Designing a minibinder against a histidine phosphatase family protein

The target is a histidine phosphatase family protein from the Terrabacteria group, possibly a single domain of it.

Target sequence: MTKICLIRHGQTDWNKLQRIQGRIDNPINMIGSNQAKTTGLYLKKHDPKWDVIMCSPLSRTIQTAEIIAQQLNYQHPIIVNPNVIEREFGEADGVIITPEVYQRIINDDYKNLEITTTLQQRARNAIIEIGRKYPNQKVLIVTHSHFIKGLFTTLDLGVTFTSPLYNGSLSYITIENDEFHSPIFNIKTD

Starting binder sequence: MKFLVDYGKSKLLIEPNFSKKDLKKLIKKFFEKGIKARLSFDKDKPKWITLKEAEKLIDKYFK

In silico complex, binder last:
């Protein structure tokens, strides 16, 4: 059994501008740094012991993970895991989010956009692999909005890609024998 | 082959479970930002490496 907490990275300037960034390597902004500190302090108070901290290879997730690790006094290296990287948005990168744009994303209607079912399978497989690698451990994963929703939309909870997911939020899941248990989505830490 | 990267007050562990292209891109990104990387083998103390040395090791690993 592996207890997993998925954390959405802190705010970037493109989040503030409502621009799709996908794998564009934007850093967190000052608000994002404060969100990461707040989430780390929340974890220190309510759920402080973690065996593994990992993040995606994008700067915004690395920065968020480093801040949280400091708040938790985490003594091990942070693992950079390529399989928890954000959805590839292809030609949607840089586009301002509107209802029309979002409907095109839902319909897999951008060139080089990672197709929804491919994203969902990657998210499920990444978490299954982590469960196999870290049995009986607690794992923090700093990752991205569509990666987290890619997993949670498969769990029969009413979560959709339009569901809100806050920067710095916590989403929990337990994995045992390659099966998902006890999902909790989008806990606010402020 | 593993890279250990000093990042703020933390360390990052980067294993070769990336594609060759993605691993080279990630390591180059750190060096371009002035973030130094160490090569961690089965030794007690990782060695500081240059970007050229890191790229050569990545190329050798994926041969």
């Amino acid at each position: 059994m592996t207890k997993i907490c998925l954390i959405r990275h802190g705010q970037t300037d493109w989040n503030k501008l409502q621009r799709i960034q996908g794998r564009i390597d934007n850093p967190i902004n000052m608000i994002g740094s404060n969100q990461a500190k707040t989430t780390g302090l929340y974890l220190k108070k309510h759920d402080p012991k973690w065996d593994v901290i990992m993040c995606s290879p994008l700067s915004r997730t690395i920065q968020t993970a480093e801040i949280i690790a400091q708040q938790l006094n985490y003594q091990h290296p942070i693992i950079v895991n390529p399989n928890v990287i954000e959805r590839e948005f292809g030609e949607a990168d840089g586009v301002i989010i509107t209802p029309e744009v979002y409907q095109r994303i839902i319909n897999d209607d951008y060139k080089n956009l990672e197709i929804t079912t491919t994203l969902q399978q990657r998210a499920r497989n990444a978490i299954i692999e982590i469960g196999r690698k870290y049995p009986n451990q607690k794992v923090l994963i700093v990752t991205h909005s569509h990666f987290i929703k890619g997993l949670f939309t498969t769990l029969d909870l009413g979560v959709t890609f339009t569901s809100p997911l806050y920067n710095g939020s916590l989403s929990y899941i337990t994995i045992e024998n390659d099966e998902f248990h006890s999902p909790i989505f989008n806990i606010k830490t402020d | 082959m593993k890279f250990l990267v000093d990042y703020g007050k933390s360390k990052l562990l980067i294993e070769p479970n990336f594609s060759k292209k993605d691993l080279k891109k990630l390591i180059k990104k750190f060096f371009e930002k002035g973030i130094k990387a160490r090569l961690s083998f089965d030794k007690d103390k990782p060695k500081w490496i240059t970007l050229k040395e890191a790229e050569k090791l990545i190329d050798k690993y994926f041969k």

All structures and binding outcomes here are computed predictions, not laboratory measurements.

1. Problem: What happens when the binder takes K9Y in a loop and K29W in its first helix? Solution: Predicted affinity falls sharply, so the starting design stays. Binder K29 forms a salt bridge with target D25 and a hydrogen bond to the backbone of target P57. Tryptophan gives up both and rests against target S59. Y9 loses the backbone hydrogen bond that K9 makes to target Q70, and binder F30 leaves target I62. Losing the charge pair may matter, but either mutation could be responsible.

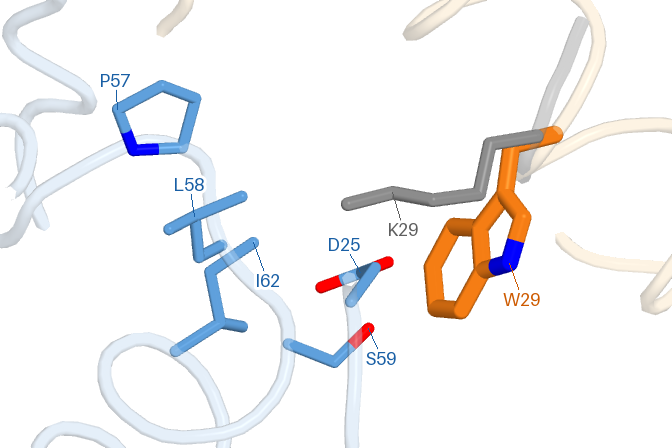
K29W near target D25, P57 and S59, with the old side chain gray, the new one orange and target residues blue. The close-ups each come from a single predicted structure, whose polar contacts are dashed; the text follows the consensus of the predictions, so the two can differ.

2. Problem: How does the binder fare with S10G in its second strand and K29H in its first helix? Solution: It scores far below the starting design, and no reliable bound arrangement emerges. Glycine lacks the hydroxyl with which binder S10 can hydrogen bond to target Q70. Histidine, shorter than lysine and mostly uncharged, is probably a poor partner for target D25.

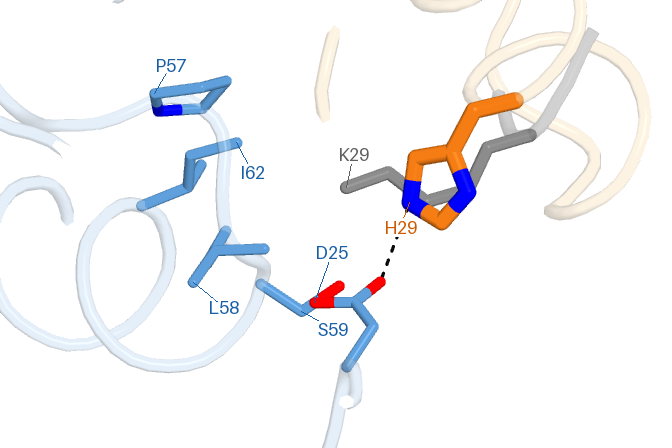
K29H with target D25, P57 and S59.

3. Problem: What follows from K11M in the binder's second strand and F18G in the loop beyond it? Solution: The result is a large predicted loss. M11 preserves the contact with target P77 and the backbone pairing with target I78. Binder F18 lies against target P57 and P82, whereas glycine only grazes P82. Binder L4 also leaves target P77, and binder K9 and S10 lose their hydrogen bonds to target Q70. Removing the aromatic ring seems the likelier cause.

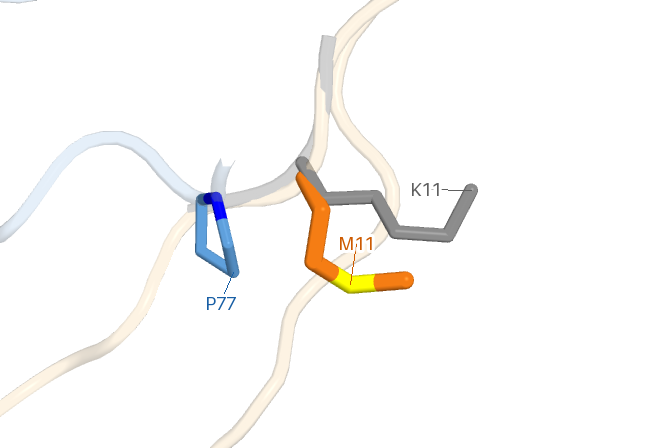
K11M beside target P77.

4. Problem: What do L13N in the binder's second strand and the loop mutation F18W do together? Solution: They are predicted to diminish binding greatly. N13 keeps the backbone hydrogen bonds to target I78 and V80 but loses leucine's nonpolar contact with target I79. W18 still meets both target prolines and also reaches target V80. A polar side chain may suit this hydrophobic strand poorly, or tryptophan may be too bulky.

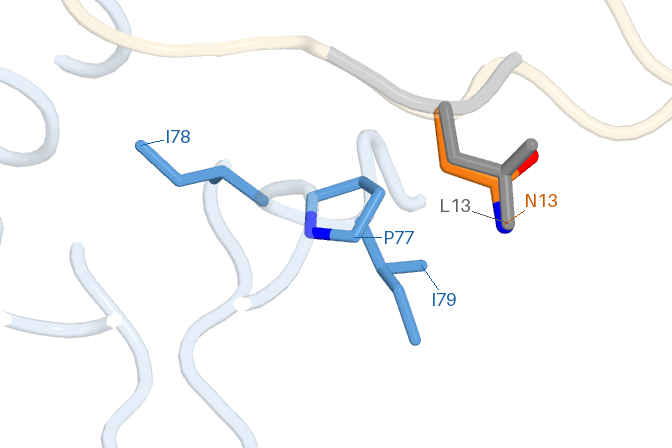
L13N beside target P77, I78 and I79.

5. Problem: What comes of two leucines, P16L and F18L, in the loop after the binder's second strand? Solution: The design ranks much lower, and its placement on the target is uncertain. Binder P16 has no lasting target contact, but its rigid ring may shape the loop that presents F18 to target P57 and P82. The pair removes both that restraint and the aromatic ring.

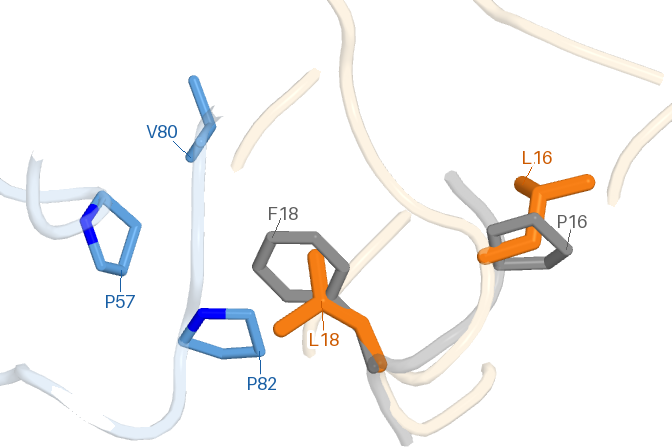
F18L and P16L with target P57, V80 and P82.

6. Problem: How does F18L in the binder's loop do alongside S10N in its second strand? Solution: Predicted affinity drops steeply. N10 lies against target E66 and I78 in place of serine's hydrogen bond to target Q70, and binder K9 loses its backbone bond to Q70 too. L18 touches target P82 but no longer P57. Contacts thus slip at both ends of the binder's strand, and either loss could contribute.

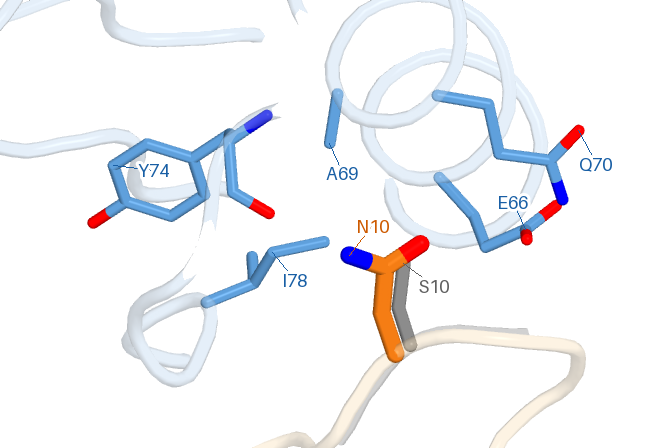
S10N among target E66, Q70 and I78.

7. Problem: What is the effect of L4Y in the binder's first strand with N17W in a loop? Solution: The pair scores far below the starting design. Y4 meets target P77 as leucine does, and W17 extends asparagine's contact with target P82 to N81 and K133. Binder K29 packs closer to target D25 but loses its hydrogen bond to target P57, while binder K9 loses its bond to target Q70. The larger rings may nudge the binder out of position.

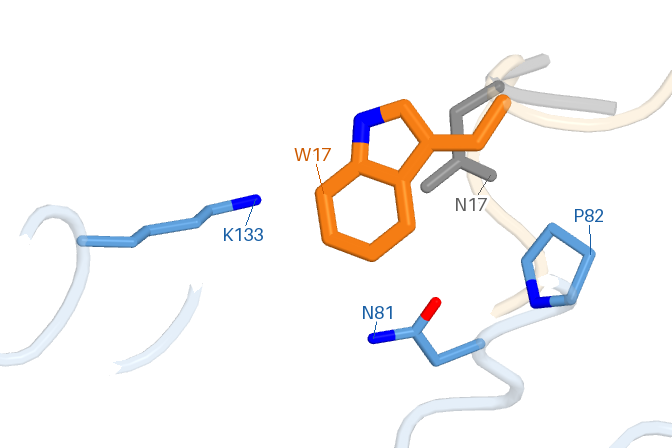
N17W with target N81, P82 and K133.

8. Problem: What happens with L13F in the binder's second strand and K29M in its first helix? Solution: A large loss is predicted. F13 keeps the backbone pairing but rests on target P77 instead of I79, which binder E15 now touches. M29 only brushes target D25, P57 and S59, and binder K9 loses its hydrogen bond to target Q70. Methionine has roughly lysine's length without its charge, so the missing salt bridge is a plausible cause.

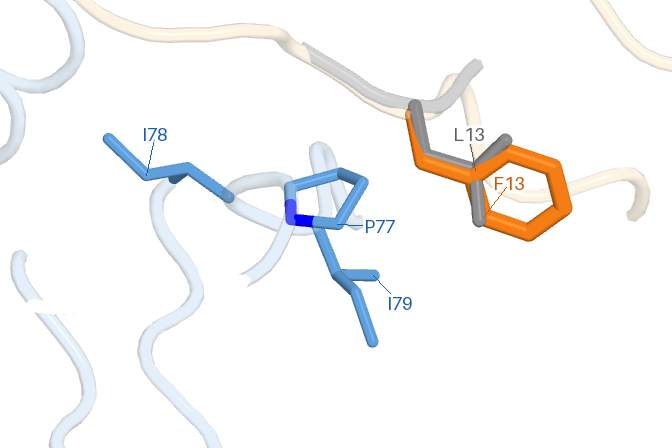
L13F beside target P77, I78 and I79.

9. Problem: How do L4V in the binder's first strand and K29R in its first helix fare? Solution: Predicted affinity is about unchanged, and the starting design stays. The shorter V4 loses steady contact with target P77. R29 keeps the salt bridge to target D25 and the hydrogen bond to the backbone of target P57, and also packs against D25. Alongside the tryptophan, histidine and methionine variants, this suggests that a long, positive side chain suits position 29.

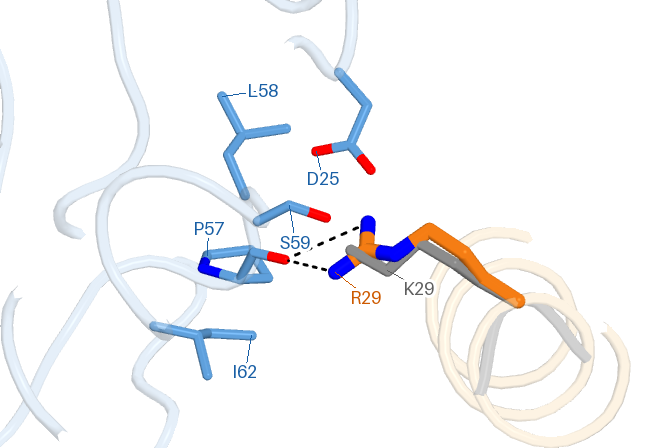
K29R with target D25, P57 and S59.

10. Problem: What results from F18L together with K47N, which lies in another binder loop? Solution: The design ranks far lower. Neither lysine nor asparagine at binder position 47 steadily touches the target. L18 keeps target P82 but loses P57, and binder K9 loses its hydrogen bond to target Q70. This points toward F18L, since a flat aromatic ring stacks well on prolines, although an indirect effect of K47N remains possible.

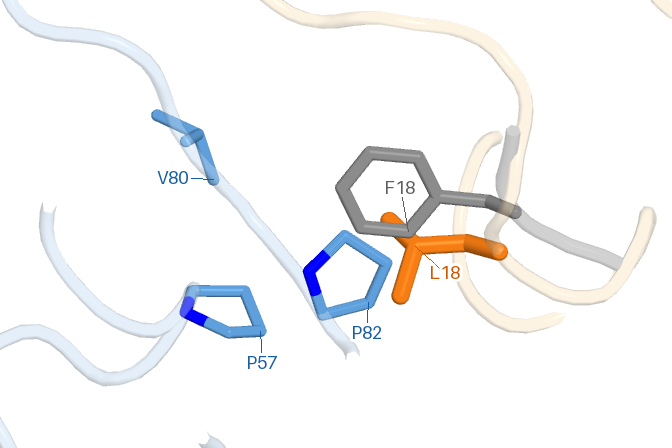
F18L with target P57, V80 and P82.

11. Problem: What do F41K in a binder loop and L57E in its second helix do? Solution: Predicted affinity rises, and both mutations are carried forward in the best design so far. Neither position steadily touches the target before or after, so contacts do not explain the gain. Swapping hydrophobic side chains for charged ones might favor the binder's own fold, but their separate contributions are unknown.

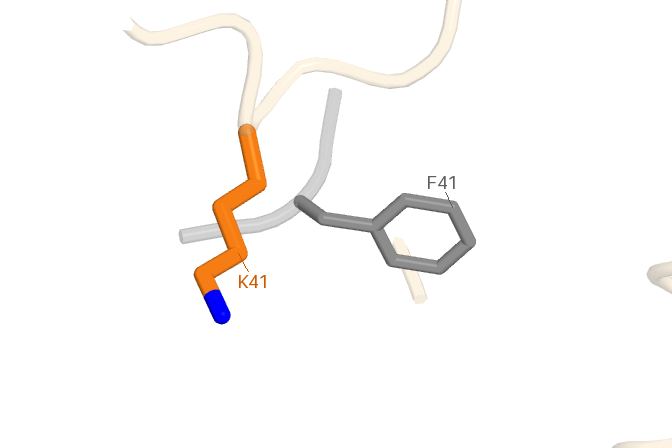
F41K, with no target residue close enough to be drawn.

12. Problem: What follows from L13G in the binder's second strand and N17F in the adjoining loop? Solution: The design scores far below the best design so far, with no dependable model of the complex. Binder L13 pairs with the backbone of target I78 and V80, and flexible glycine may destabilize that strand. Phenylalanine also adds bulk where the small, polar binder N17 meets target P82.

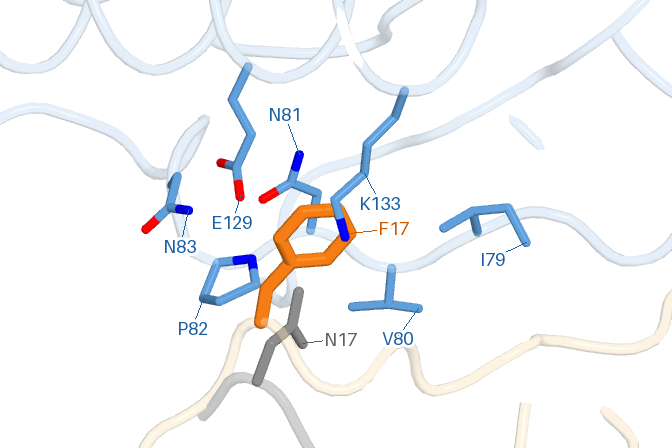
N17F near target N81, P82 and K133.

13. Problem: How does the binder do with I14Q in its second strand and F30Y in its first helix? Solution: The pair is predicted to diminish binding severely, and the binder's position is left unresolved. Binder I14 packs against target V80, and binder F30 lies near target I62. Both mutations bring polar groups to this hydrophobic patch, where they may lack hydrogen bond partners.

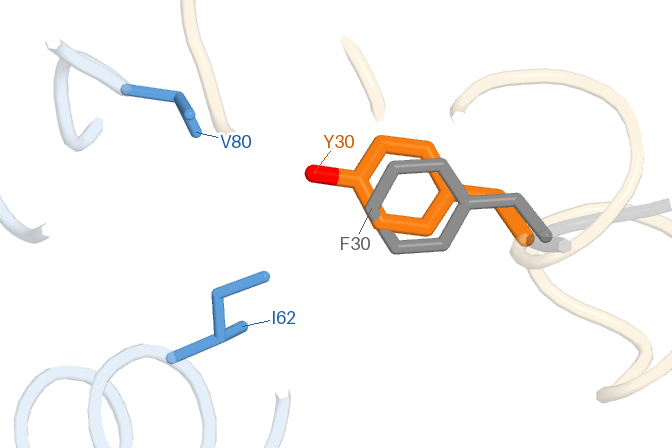
F30Y near target I62 and V80.

14. Problem: What comes of A37V in the binder's third strand and I49V in a loop? Solution: The pair brings a predicted gain, joining F41K and L57E in the best design so far. Neither site has a lasting target contact in either form, so the interface offers no direct explanation. Valine favors strands and might improve the binder's internal packing, but neither mutation is tested alone.

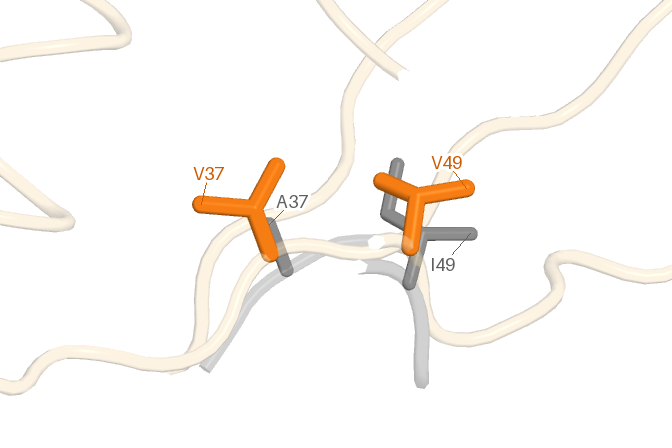
A37V and I49V, with no target residue close enough to be drawn.

15. Problem: What is the effect of K9G in a binder loop with L13I in the second strand? Solution: The design ranks about level with the best design so far, and neither mutation is kept. G9 loses lysine's packing against target Q70 but retains the backbone hydrogen bonds to target E66 and Q70. I13 preserves the strand pairing and adds contact with target P77. Position 9 therefore seems to work mainly through its backbone.

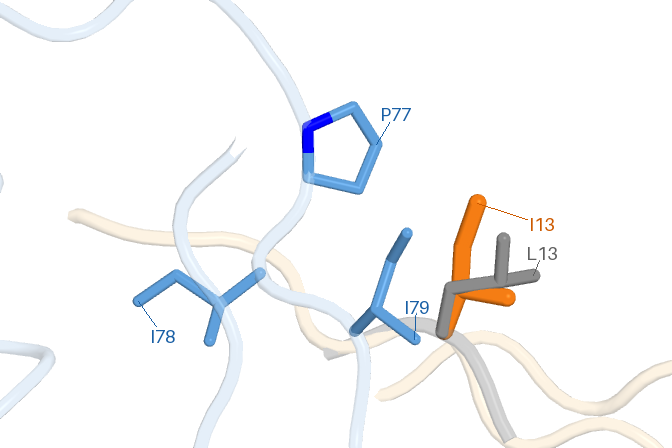
L13I beside target P77, I78 and I79.

16. Problem: What happens when the binder combines S10G in its second strand with F18L in the following loop? Solution: Predicted affinity falls a long way. G10 loses serine's hydrogen bond to target Q70 and only skims target E66. Binder K9 loses its bond to Q70, binder L12 leaves target V80, and binder L26 leaves target P57. L18 reaches both target prolines here, so losing P57 at this position cannot explain every F18L result.

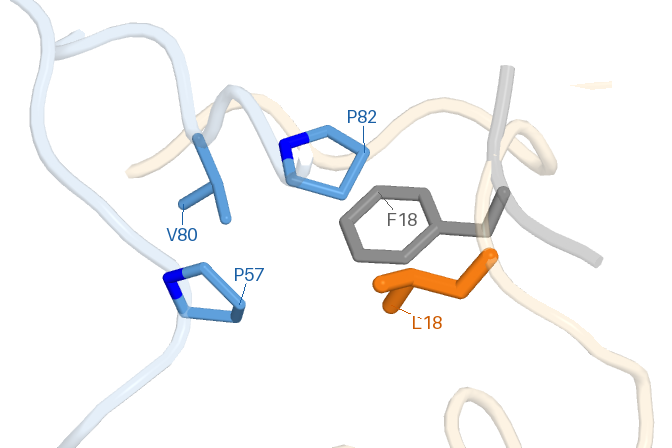
F18L with target P57, V80 and P82.

17. Problem: How do K11L in the binder's second strand and F30Y in its first helix fare? Solution: The design ranks lower than the best design so far, and neither mutation is kept. L11 retains the contact with target P77 and the backbone pairing with target I78. Binder position 30 has only a glancing contact with target I62 as either phenylalanine or tyrosine. These contacts leave the predicted loss unexplained.

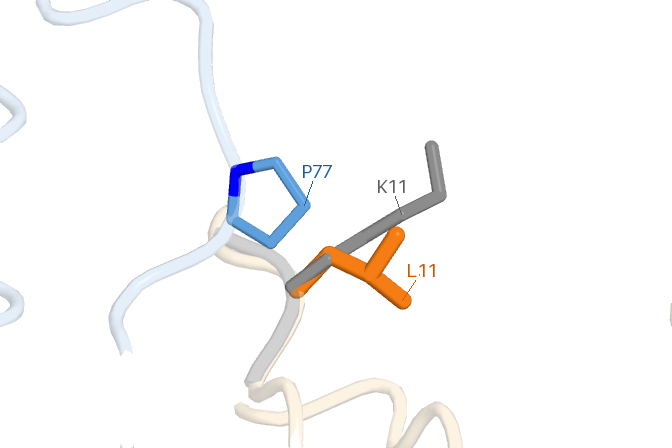
K11L beside target P77.

The best design overall comes from step 14. It carries A37V, F41K, I49V and L57E, and scores above the start with a confidently predicted interface.

Final binder sequence: MKFLVDYGKSKLLIEPNFSKKDLKKLIKKFFEKGIKVRLSKDKDKPKWVTLKEAEKEIDKYFK

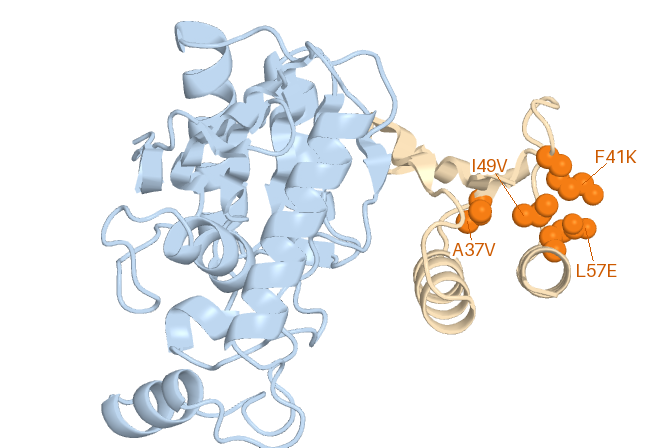
The final complex, with the target pale blue, the binder pale orange and side chains that differ from the start as orange spheres.

The predictions favor a binder that pairs its second strand with the target's strand, using the backbones of binder K11 and L13 against target I78 and V80. Hydrophobic binder L12 and I14 cover target I62, I78 and V80, and leucine or isoleucine suits position 13. At one end of the strand, binder Y7 lies against target I62, Q63 and E66, the backbone of binder K9 bonds to target E66 and Q70, and the small, polar binder S10 bonds to Q70. At the other end, binder E15 pairs with target K133, binder N17 meets target P82, and phenylalanine at binder position 18 spans target P57 and P82. From the binder's first helix, L26 touches target P57, K33 hydrogen bonds to target S59, and lysine or arginine at position 29 complements target D25.

The predictions argue against replacing binder F18 or S10, removing the positive charge at 29, putting glycine or polar residues at 13, making 14 or 30 more polar, and adding large rings at 17. Every mutation is tested in a pair, so these cautions are inferences. The predicted gains come from positions without steady target contact, which favors preserving this interface while adjusting the scaffold behind it.